The target is the glutamine amidotransferase domain-containing protein from Pseudomonadota. Enzymes of this family typically draw nitrogen from glutamine and hand it to another molecule.

Target sequence: MGICLGAQLIATTLGGEVYQGHVKEIGWSRLTITSQGLASPLKHLEHVHVLHWHGDTFDLPESSKRLAGSIYYPNQAFAVGLNILALQFHVEVDPKSLERWLIGHATELNQAKIDILKLRQENVLYGQALLDKAKLLLRDWLNQLIPV

The binder is a minibinder of 77 residues.

Starting design: QKKFRIEFVIPSKKYSKKAKEVVERFLEEQSKQTSKNEVLVVIIFDFDFDVDDFIDMILEVLGDDDFEISIIKVNDQ

The two are predicted to dock like this:
Amino acid sequence: MGICLGAQLIATTLGGEVYQGHVKEIGWSRLTITSQGLASPLKHLEHVHVLHWHGDTFDLPESSKRLAGSIYYPNQAFAVGLNILALQFHVEVDPKSLERWLIGHATELNQAKIDILKLRQENVLYGQALLDKAKLLLRDWLNQLIPV
Amino acid sequence: QKKFRIEFVIPSKKYSKKAKEVVERFLEEQSKQTSKNEVLVVIIFDFDFDVDDFIDMILEVLGDDDFEISIIKVNDQ
Repeated sequence: MGICLGAQLIATTLGGEVYQGHVKEIGWSRLTITSQGLASPLKHLEHVHVLHWHGDTFDLPESSKRLAGSIYYPNQAFAVGLNILALQFHVEVDPKSLERWLIGHATELNQAKIDILKLRQENVLYGQALLDKAKLLLRDWLNQLIPV
Repeated sequence: QKKFRIEFVIPSKKYSKKAKEVVERFLEEQSKQTSKNEVLVVIIFDFDFDVDDFIDMILEVLGDDDFEISIIKVNDQ
């Protein structure tokens, strides 16, 4: 599994291009989940906000299935078979720990003109639901992993 | 019952050669049969501020499953 930078590394290793997008996508939003995404462990994210924190995006590897997009970028998640899952957004964050991210990255966020107060408020609204659904996603994904 | 061997990989750069080699190794090992009871899981992510929270999430998901966890910080120059 690759998350954010890890998804980009998987994409480029499989022959996809990684490049700078026109918009830094930082904040809470819903995904546009594809029909293939709804048939995958990503189905658990259908009704939640995920945390975005990226300026780069990628083209899909030729052998991949697109699972989700965002408002700004059509390529937010892809799979290759059952064993490879790439997520441009974050699902690994405990909502109790987000304050450490905000403090540790405050200069970067201010330079990007990101509303840190809004990020903190939206973590209260959306963070626990993402954590709960991320656990279900991870369970389904781990259970589908079979050595060939 | 599966045994999970879970590797958390934290690359220092987007284009880390060592992180790319980890992905290539994982893809190669996918094509080989090792133990029928063991599943290699590689998780690559960039937020390193508290990997313990992510490990706790995986532990809760696995419950009573047999597993091993290792953390690999990649320093590629």

How does it sit? Helix 1 lies along the target's I10, T13 and L14, with V23 and L27 facing in. Strand 2 runs beside the target's first strand, where V42 and I44 pair backbone to backbone with M1 and I3. The loop after that strand carries F49 and D50 to the target's W101 and R100. Helix 2 rests M57, I58 and V61 on the target's helix around K135 and L138. Binder residues K2, F4, V39 and V41 meet the target's final stretch, from W141 to P147.

The structures are models, and every verdict on binding is a prediction drawn from a computed score of the interface, not a measurement. Each variant is built on the working design, the best one so far, and replaces it only if it is predicted to bind better.

## Trial 1: K14I/Q33Y/I58K

We are deciding which designs to keep, so is the K14I/Q33Y/I58K variant predicted to bind the target worse than the working design? In the loop after strand 1, K14 packs on the target's L5 and forms a salt bridge with D56. Q33, in the loop after helix 1, only grazes V148. I58, on helix 2, packs on L138.

Prediction: Yes, worse than the working design, which stays as it was. I14 has no steady contact with the target, Y33 now packs on P147, and K58 still lies against L138. A likely reason is the lost charge pair with D56, though three substitutions arrive together and the blame can't be divided.

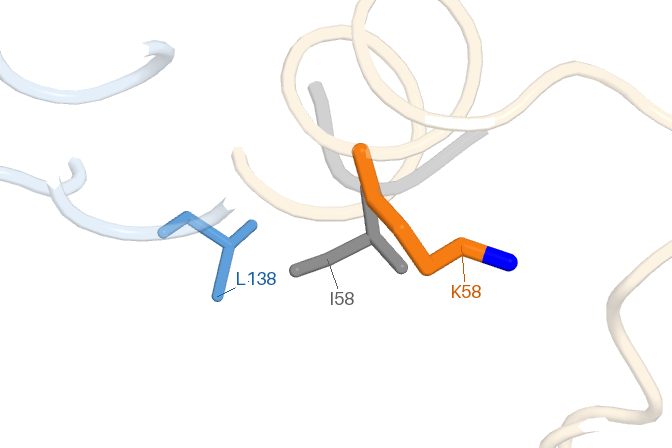
Close-up of I58K beside the target's L138, with the old side chain in gray, the new one in orange and the target's residue in blue. The close-ups each come from a single predicted structure, whose polar contacts are dashed; the text counts only contacts that most of the models share.

## Trial 2: V41L/V42I/F49Y

How would you rate V41L/V42I/F49Y as a modification to the binder's predicted binding? On strand 2, V41 packs on the target's W141, L142 and L145, while V42 pairs through its backbone with M1. F49, in the loop that follows, packs on W101.

Prediction: Harmful, most likely, so the working design is unchanged. Y49 actually gains contacts: a backbone hydrogen bond to R100, a side-chain hydrogen bond to H105, and packing on R100 and W101. I42 keeps its pairing with M1. L41, however, holds only W141, so the longer side chain may simply fit there less well than valine.

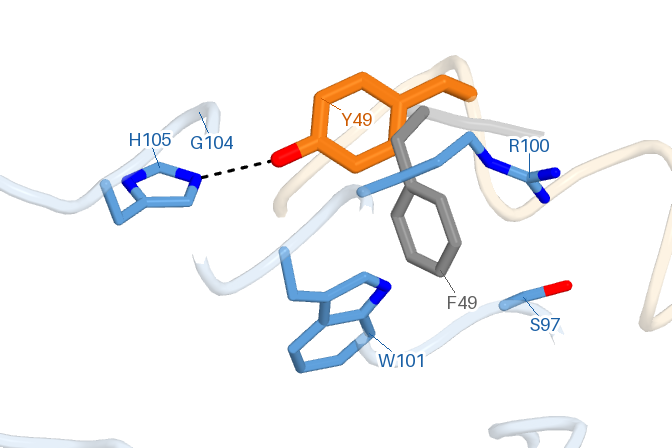
Close-up of F49Y near the target's R100, W101 and H105.

## Trial 3: Y15R/F45M/D66E

Is Y15R/F45M/D66E affinity-enhancing, affinity-reducing or affinity-neutral by prediction? Y15, in the loop before helix 1, just brushes the target's L9 and V18. F45, at the end of strand 2, brushes I3 and E92. D66, on strand 3, has no steady contact with the target.

Prediction: Affinity-enhancing. This variant becomes the working design. R15 packs on L5, Q8, L9 and V18, hydrogen-bonds to Q8 and forms a salt bridge with D56. M45 touches as lightly as F45 did, and E66 touches nothing steadily. The contacts point to R15, whose positive charge suits D56, but no variant tests it alone.

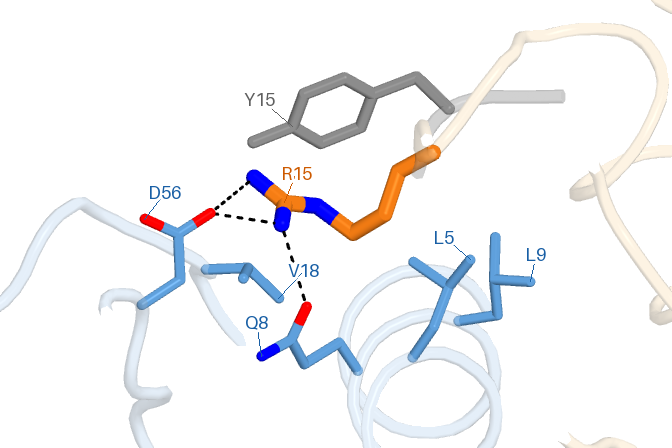
Close-up of Y15R with the target's L5, Q8, L9, V18 and D56.

## Trial 4: R15K/V41L/E60K

What happens to predicted affinity with R15K/V41L/E60K? R15 has the packing, hydrogen bond and salt bridge just described. V41 packs on the target's W141, L142 and L145. E60, on helix 2, packs on K135 and forms a salt bridge with it.

Prediction: Predicted affinity falls, and by a large margin, so the working design stays. K15 keeps none of R15's steady contacts, even though it carries the same charge. L41 still reaches W141 and L142 but not L145. K60 now sits near K135, like charge beside like charge, and that repulsion is a plausible part of the loss.

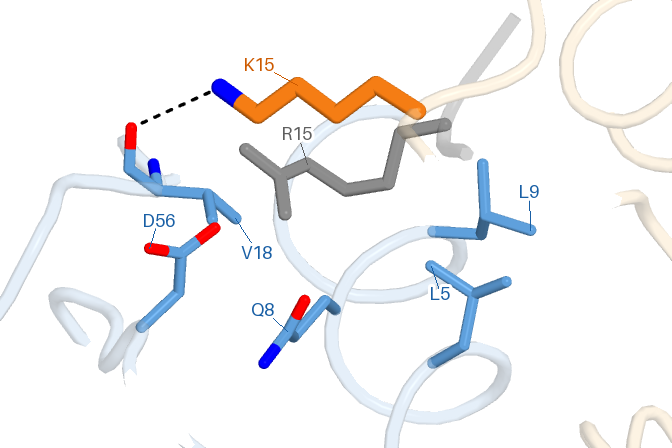
Close-up of R15K with the target's L5, Q8, L9, V18 and D56.

## Trial 5: P11Y/V23F/I58L/L62Y

If we make P11Y/V23F/I58L/L62Y, do we lose predicted affinity? P11, on strand 1, packs on the target's L5 and L9. V23, on helix 1, packs on L9 and I10. On helix 2, I58 packs on L138 and L62 merely grazes L142.

Prediction: Yes, affinity falls, and the working design is kept. The new side chains are far from idle. Y11 stays on L5 and L9 and hydrogen-bonds to the backbone of L5, F23 packs on I10 and T13, L58 keeps L138, and Y62 packs on R139 and L142 and hydrogen-bonds to N143. Meanwhile R15 loses its contacts with L5 and Q8, perhaps because the bulkier neighbors disturb it.

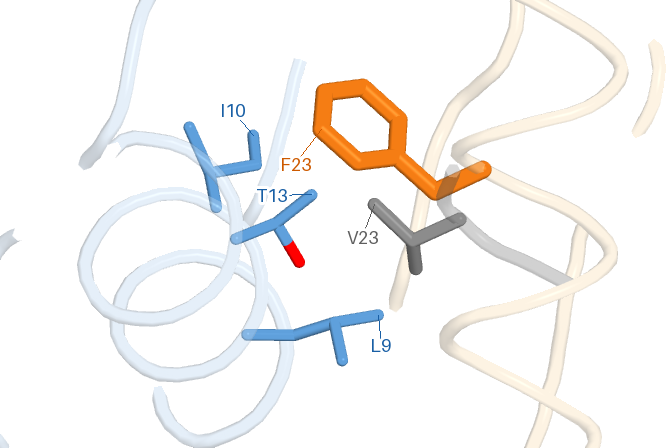
Close-up of V23F with the target's L9, I10 and T13.

## Trial 6: E38A/V39A/V61P

If we have to choose between them, is the E38A/V39A/V61P variant predicted to bind worse than the working design? On strand 2, E38 only grazes the target's P147, while V39 packs on L145 and P147. V61, on helix 2, packs on K135, L138 and R139.

Prediction: Yes, worse, so nothing is carried forward. A38 and A39 have no steady contact with the target, and P61 retains only K135. The likeliest reading is lost bulk, since alanine is too small to cover what V39 covered, though P61 gives up contacts as well.

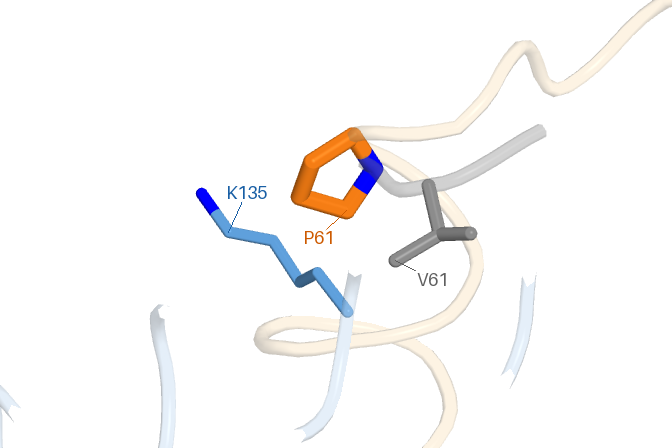
Close-up of V61P beside the target's K135, with the old binder laid onto the new pose.

## Trial 7: P11L/R15Y/L27F

Rate P11L/R15Y/L27F: beneficial, harmful or neutral to predicted binding? P11 packs on the target's L5 and L9. R15 packs on L5, Q8, L9 and V18, hydrogen-bonds to Q8 and forms a salt bridge with D56. L27, on helix 1, packs on T13, L14 and I84.

Prediction: Harmful, most likely, and severely so. The working design stays. The modelled binder shifts on the target; L11 still packs on L5 and L9, but Y15 and F27 have no steady contacts, and A19 and K20 on helix 1 lose theirs. Tyrosine has no positive charge to offer D56, which may contribute, but the shift makes any single cause hard to isolate.

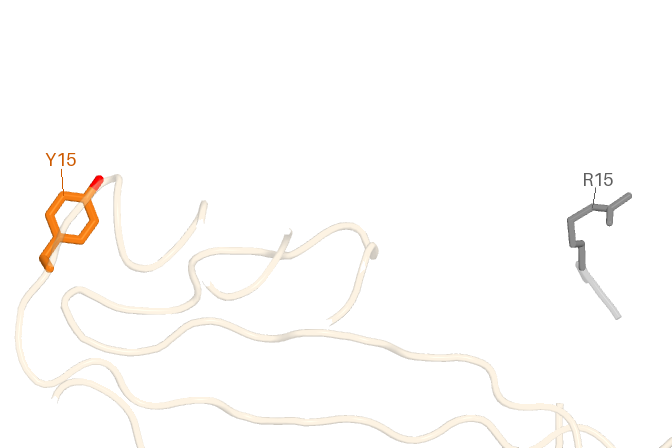
Close-up of R15Y, with the old binder laid onto the new pose and no target residue near enough to be drawn.

## Trial 8: K14A/E38L/V39L

How should we categorise K14A/E38L/V39L by prediction: affinity-enhancing, affinity-reducing or affinity-neutral? In the working design K14 only brushes the target's L5. E38 brushes P147, and V39 packs on L145 and P147.

Prediction: Affinity-reducing, and the working design is untouched. L39 keeps both of V39's contacts, A14 grazes L5, Q8 and L9, and L38 finds nothing steady. The clearer change is at R15, which hydrogen-bonds to the backbone of V18 but gives up L5 and Q8. That lost contact may explain the fall.

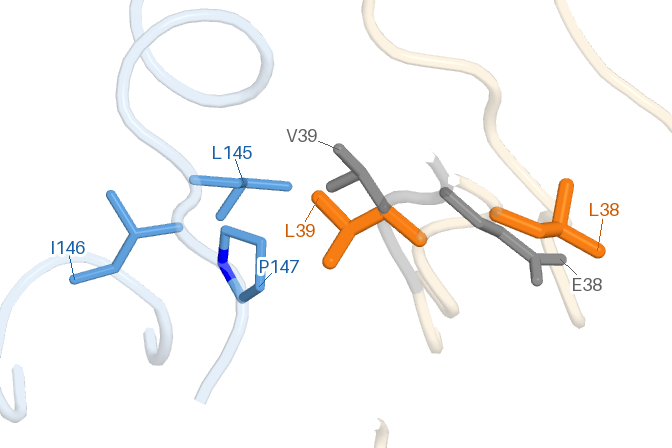
Close-up of V39L and E38L near the target's L145, I146 and P147.

## Trial 9: L40E/M45R/D48F

Where does predicted affinity go with L40E/M45R/D48F? On strand 2, L40 grazes the target's L145, and M45 grazes I3 and E92. D48, in the loop beyond, packs on H105 and hydrogen-bonds to it.

Prediction: Predicted affinity falls, so the working design remains. Yet the new contacts look rich: R45 forms a salt bridge with E92, and F48 packs on W53, W101 and H105. E40 does little more than graze V148. D48's hydrogen bond to H105 is gone, but on balance the contacts don't explain this result.

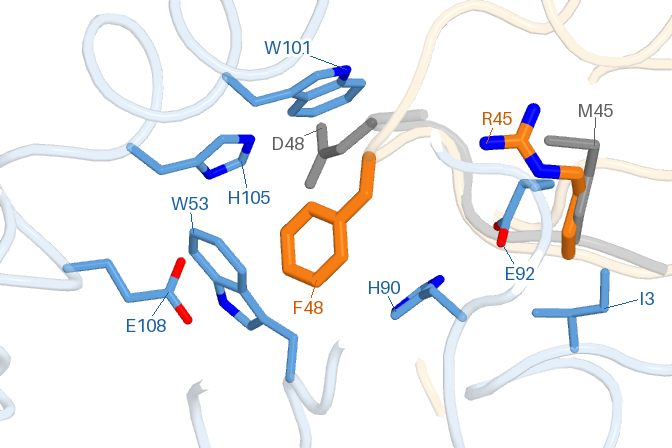
Close-up of D48F and M45R with the target's W53, E92, W101 and H105.

## Trial 10: A19V/V41K/I44D

Do we lose predicted affinity if we make A19V/V41K/I44D? A19, on helix 1, packs on the target's L9. V41 packs on W141, L142 and L145. I44, on strand 2, packs on G6 and I10 while its backbone pairs with M1 and I3.

Prediction: Yes, affinity falls, and the drop is large. The working design stays. The model can't place this variant on the target with confidence, so there are no new contacts to read. A fair inference is that charged side chains at 41 and 44 are poorly suited to the greasy surfaces that valine and isoleucine covered.

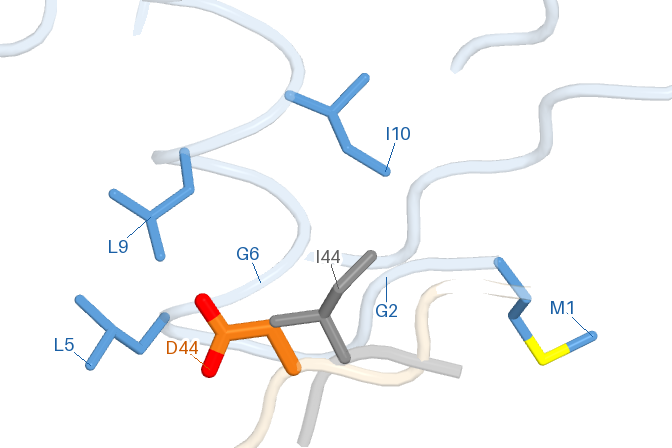
Close-up of I44D with the target's M1, G6 and I10.

## Trial 11: S31T/K32V/Q33Y

Is the S31T/K32V/Q33Y variant predicted to bind worse than the working design we would otherwise keep? At the end of helix 1, S31 brushes the target's V148 and K32 touches nothing steadily. Q33, in the loop just after, pairs backbone to backbone with V148.

Prediction: Yes, worse, and the working design holds its place. V32 gains packing on N83 and T31 still brushes V148, but Y33 only grazes V148 and the backbone pairing is gone. R15 also loses L5 and Q8. The missing backbone pairing is one plausible cause among several changes.

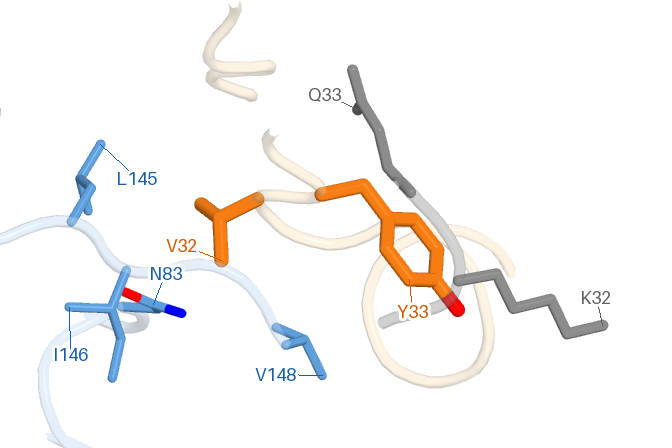
Close-up of K32V and Q33Y near the target's N83 and V148, with the old binder laid onto the new pose.

## Trial 12: K2R/Q30L/T34L/S35G

What rating does K2R/Q30L/T34L/S35G deserve as a change to predicted binding? K2, in the loop at the binder's start, hydrogen-bonds to the backbone of the target's N143. Q30, on helix 1, grazes N83 and V148. In the loop after it, T34 grazes V148, and S35 grazes P147 and V148.

Prediction: Beneficial, most likely. All four substitutions are carried into the working design. R2 hydrogen-bonds to N143 and to the backbone of I146, and packs on I146 and V148. F4 and V39 also reach I146. L30 only brushes N83, while L34 and G35 have no steady contact. Arginine's larger polar group may suit this end of the target, although the four changes aren't tested apart.

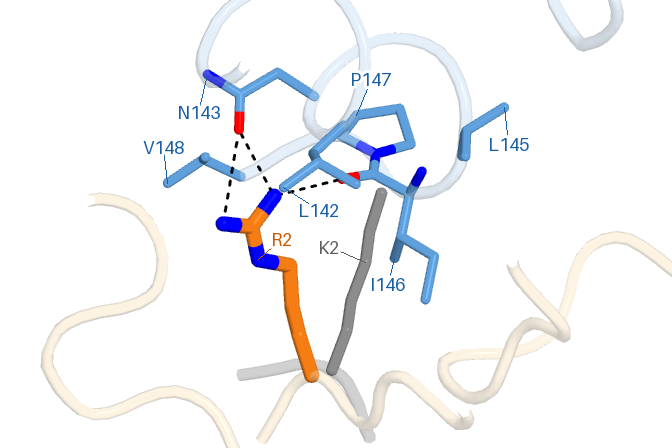
Close-up of K2R with the target's N143, I146 and V148.

## Trial 13: E24K/D50G/F54M

Would you call E24K/D50G/F54M affinity-enhancing, affinity-reducing or affinity-neutral by prediction? E24, on helix 1, packs on the target's T13. D50, in the loop before helix 2, forms a salt bridge with R100. F54, on helix 2, packs on I3 and E92.

Prediction: Affinity-neutral. With no gain to carry forward, the working design stays. K24 still packs on T13, and M54 keeps both I3 and E92. G50 loses the bridge to R100, but K14 gains one with D56, so one charge pair may roughly offset the other.

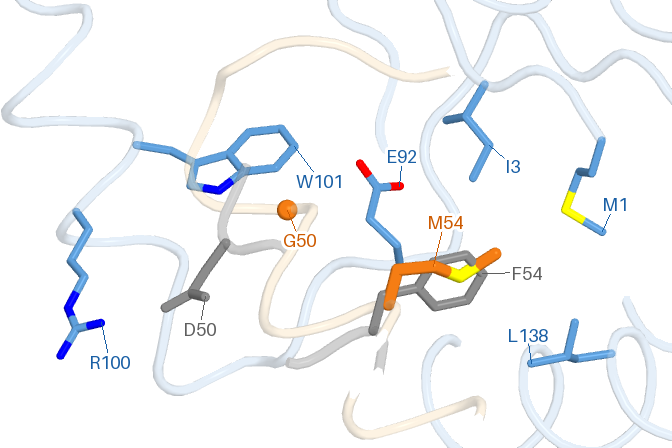
Close-up of F54M and D50G with the target's I3, E92 and R100.

## Trial 14: S12M/K36F/D48I/F49Y

Describe the change in predicted affinity when S12M/K36F/D48I/F49Y is made. S12 and K36, both in loops, graze the target's L5 and I146 respectively. D48 packs on W101, makes a backbone hydrogen bond to it, and hydrogen-bonds to H105. F49 packs on H90, E92, V93 and W101.

Prediction: Predicted affinity falls, leaving the working design in place. M12, F36 and I48 have no steady contacts. Y49 makes a backbone hydrogen bond to R100 and packs there, but leaves F49's four partners. Isoleucine's side chain can't hydrogen-bond to H105 as D48 did, which probably counts against it.

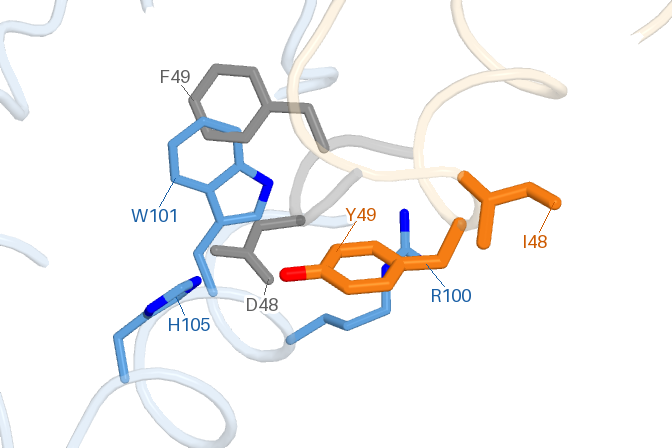
Close-up of F49Y and D48I near the target's R100, W101 and H105, with the old binder laid onto the new pose.

## Trial 15: K13H/D46A/F49E

Does K13H/D46A/F49E cost us predicted affinity? K13, in the loop before helix 1, grazes the target's L5 and H105. D46, just after strand 2, packs on C4 and hydrogen-bonds to the backbone of L5. F49 packs on H90, E92, V93 and W101.

Prediction: Yes, affinity falls, and the working design is kept. H13 grazes L5, A46 packs on L5 without the hydrogen bond, and E49 merely grazes R100 and H105. A charged glutamate is probably a poor stand-in for an aromatic ring beside W101, though R2 also loses its hold on I146 and V148.

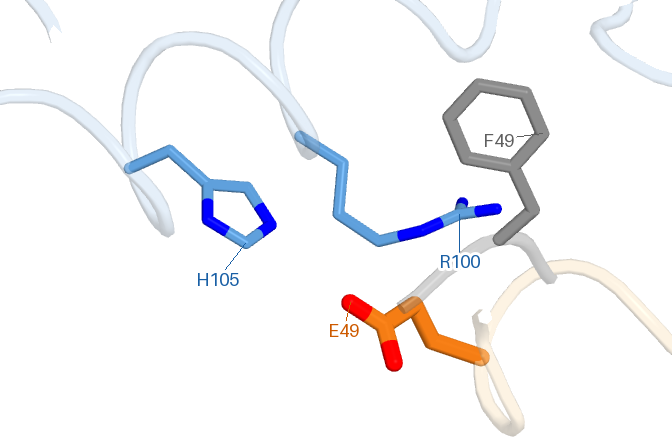
Close-up of F49E near the target's R100 and H105, with the old binder laid onto the new pose.

## Trial 16: K14V/L27R/D50Q/M57E

Choosing again between two designs, is K14V/L27R/D50Q/M57E predicted to bind worse than the working design? K14 grazes the target's L5. L27 packs on T13, L14 and I84. D50 forms a salt bridge with R100. M57, on helix 2, packs on E92, A134, K135 and L138.

Prediction: Yes, and far worse, so the working design stays. The modelled binder shifts. E57 gains a salt bridge with R139 and still packs on K135 and L138, but R27 barely meets T13, Q50 only grazes E92 and D94, and V14 only grazes L5. Putting a charge at 27, where leucine covered L14 and I84, is a likely contributor.

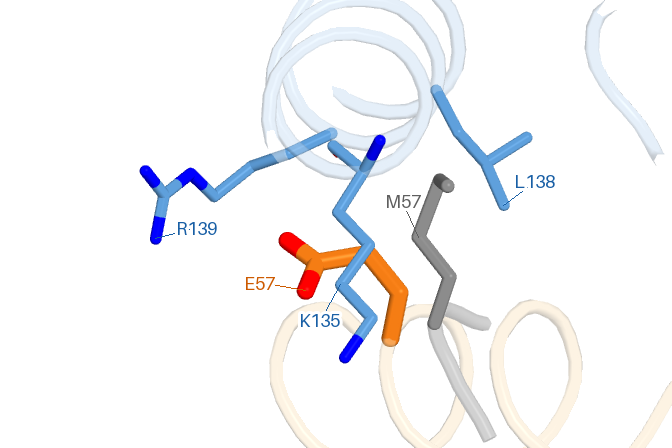
Close-up of M57E with the target's K135, L138 and R139, with the old binder laid onto the new pose.

## Trial 17: V23L/L30F/V42M/I44S

How do you rate V23L/L30F/V42M/I44S for predicted binding? V23 packs on the target's L9, I10 and T13, and L30 grazes N83. V42 pairs through its backbone with M1. I44 pairs with M1 and I3 and packs on G6 and I10.

Prediction: Harmful, most likely, by a wide margin. The working design is unchanged. F30 gains N83 and V148, M42 keeps its pairing, and L23 loses only L9. S44 keeps the backbone pairing but not the packing on G6 and I10, so serine's small, polar side chain is a reasonable suspect.

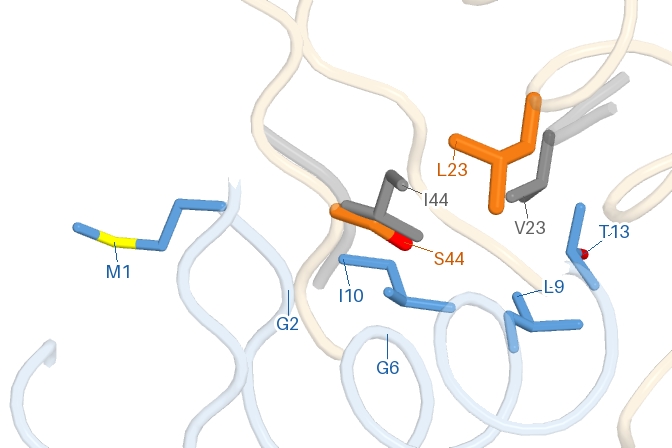
Close-up of I44S and V23L with the target's M1, G6, L9 and I10.

## Trial 18: R2V/I43M/V61L

Affinity-enhancing, affinity-reducing or affinity-neutral: which prediction fits R2V/I43M/V61L? R2 hydrogen-bonds to the target's N143 and to the backbone of I146, and packs on I146 and V148. I43, on strand 2, grazes M1. V61 packs on K135, L138 and R139.

Prediction: Affinity-reducing, so the working design stands. M43 packs on M1 and W141, and L61 keeps V61's contacts and adds L142. V2 is left brushing I146. Valine's side chain can't form R2's hydrogen bonds, and that loss probably outweighs the added packing.

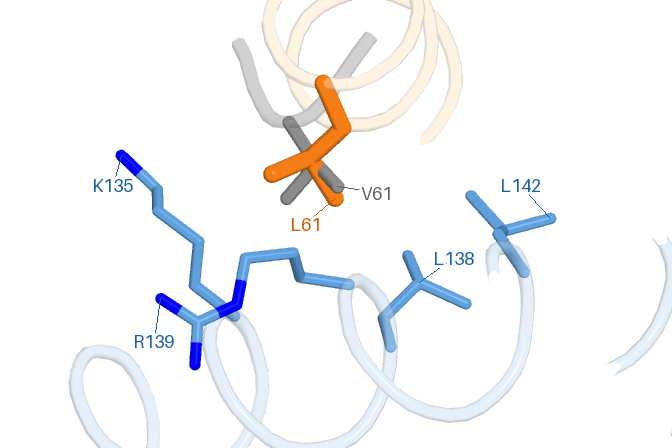
Close-up of V61L with the target's K135, L138, R139 and L142.

## Trial 19: K13L/D48K/F54Q

What does K13L/D48K/F54Q do to predicted affinity? K13 grazes the target's L5 and H105. D48 packs on W101, with a backbone hydrogen bond there and another hydrogen bond to H105. F54 packs on I3 and E92.

Prediction: Predicted affinity falls sharply, and the working design is not replaced. K48 packs on H105 and finds a salt bridge with E108, while L13 still grazes L5. Q54 only grazes E92 and no longer covers I3. Polar glutamine is probably a poor partner for I3, where the greasy M54 kept its contact.

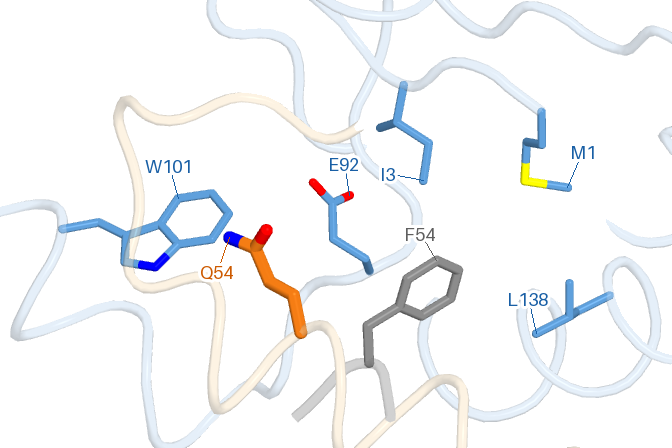
Close-up of F54Q with the target's I3 and E92.

## The design that remains

The best design overall is the variant from trial 12, which also carries the three substitutions from trial 3. It is predicted to bind better than the starting design.

Final design: QRKFRIEFVIPSKKRSKKAKEVVERFLEELSKQLGKNEVLVVIIMDFDFDVDDFIDMILEVLGDDEFEISIIKVNDQ

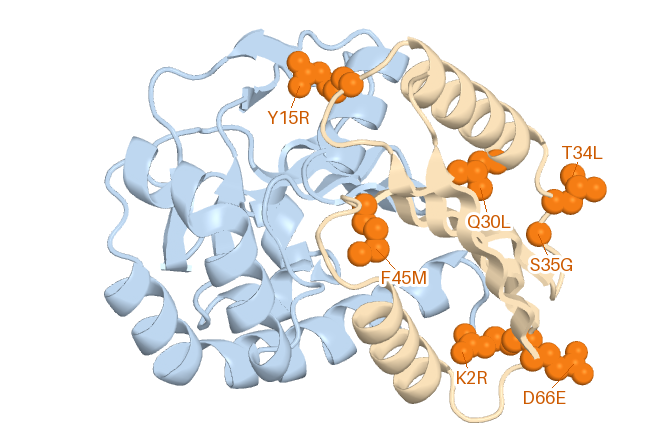
The whole final complex, with the target in pale blue, the binder in pale orange and the side chains that differ from the start as orange spheres.

## What this target wants from a binder

What do the predictions favor? At the two ends of the interface, arginine. R15 meets L5, Q8, L9, V18 and D56, and variants that replace it with lysine or tyrosine are predicted to fare far worse. R2 holds N143 and I146, and the variant with valine there is predicted weaker.

Through the middle, they favor fitted, greasy side chains: V23 and L27 on helix 1, V39, V41 and I44 on strand 2. Bigger is not better, since variants with leucine at 39 or 41 also lose predicted affinity. Charge at 27, 41 or 44 appears only in variants that fall far, as does serine at 44.

Around W101 and H105, the predictions favor keeping D48 and F49; every variant that changes either is predicted to bind worse. F54 seems to need greasy character more than a ring, since methionine is tolerated in a neutral variant. D50's bridge to R100 may be dispensable, as glycine is tolerated in that same variant.

On helix 2, M57, I58 and V61 cover the target's helix, and E60 answers K135. A positive charge at 60 is best avoided.

Most of these substitutions came in groups, so each lesson is a lean rather than a proof. One caution runs through them all: a new contact, even a salt bridge, often failed to make up for an old one lost.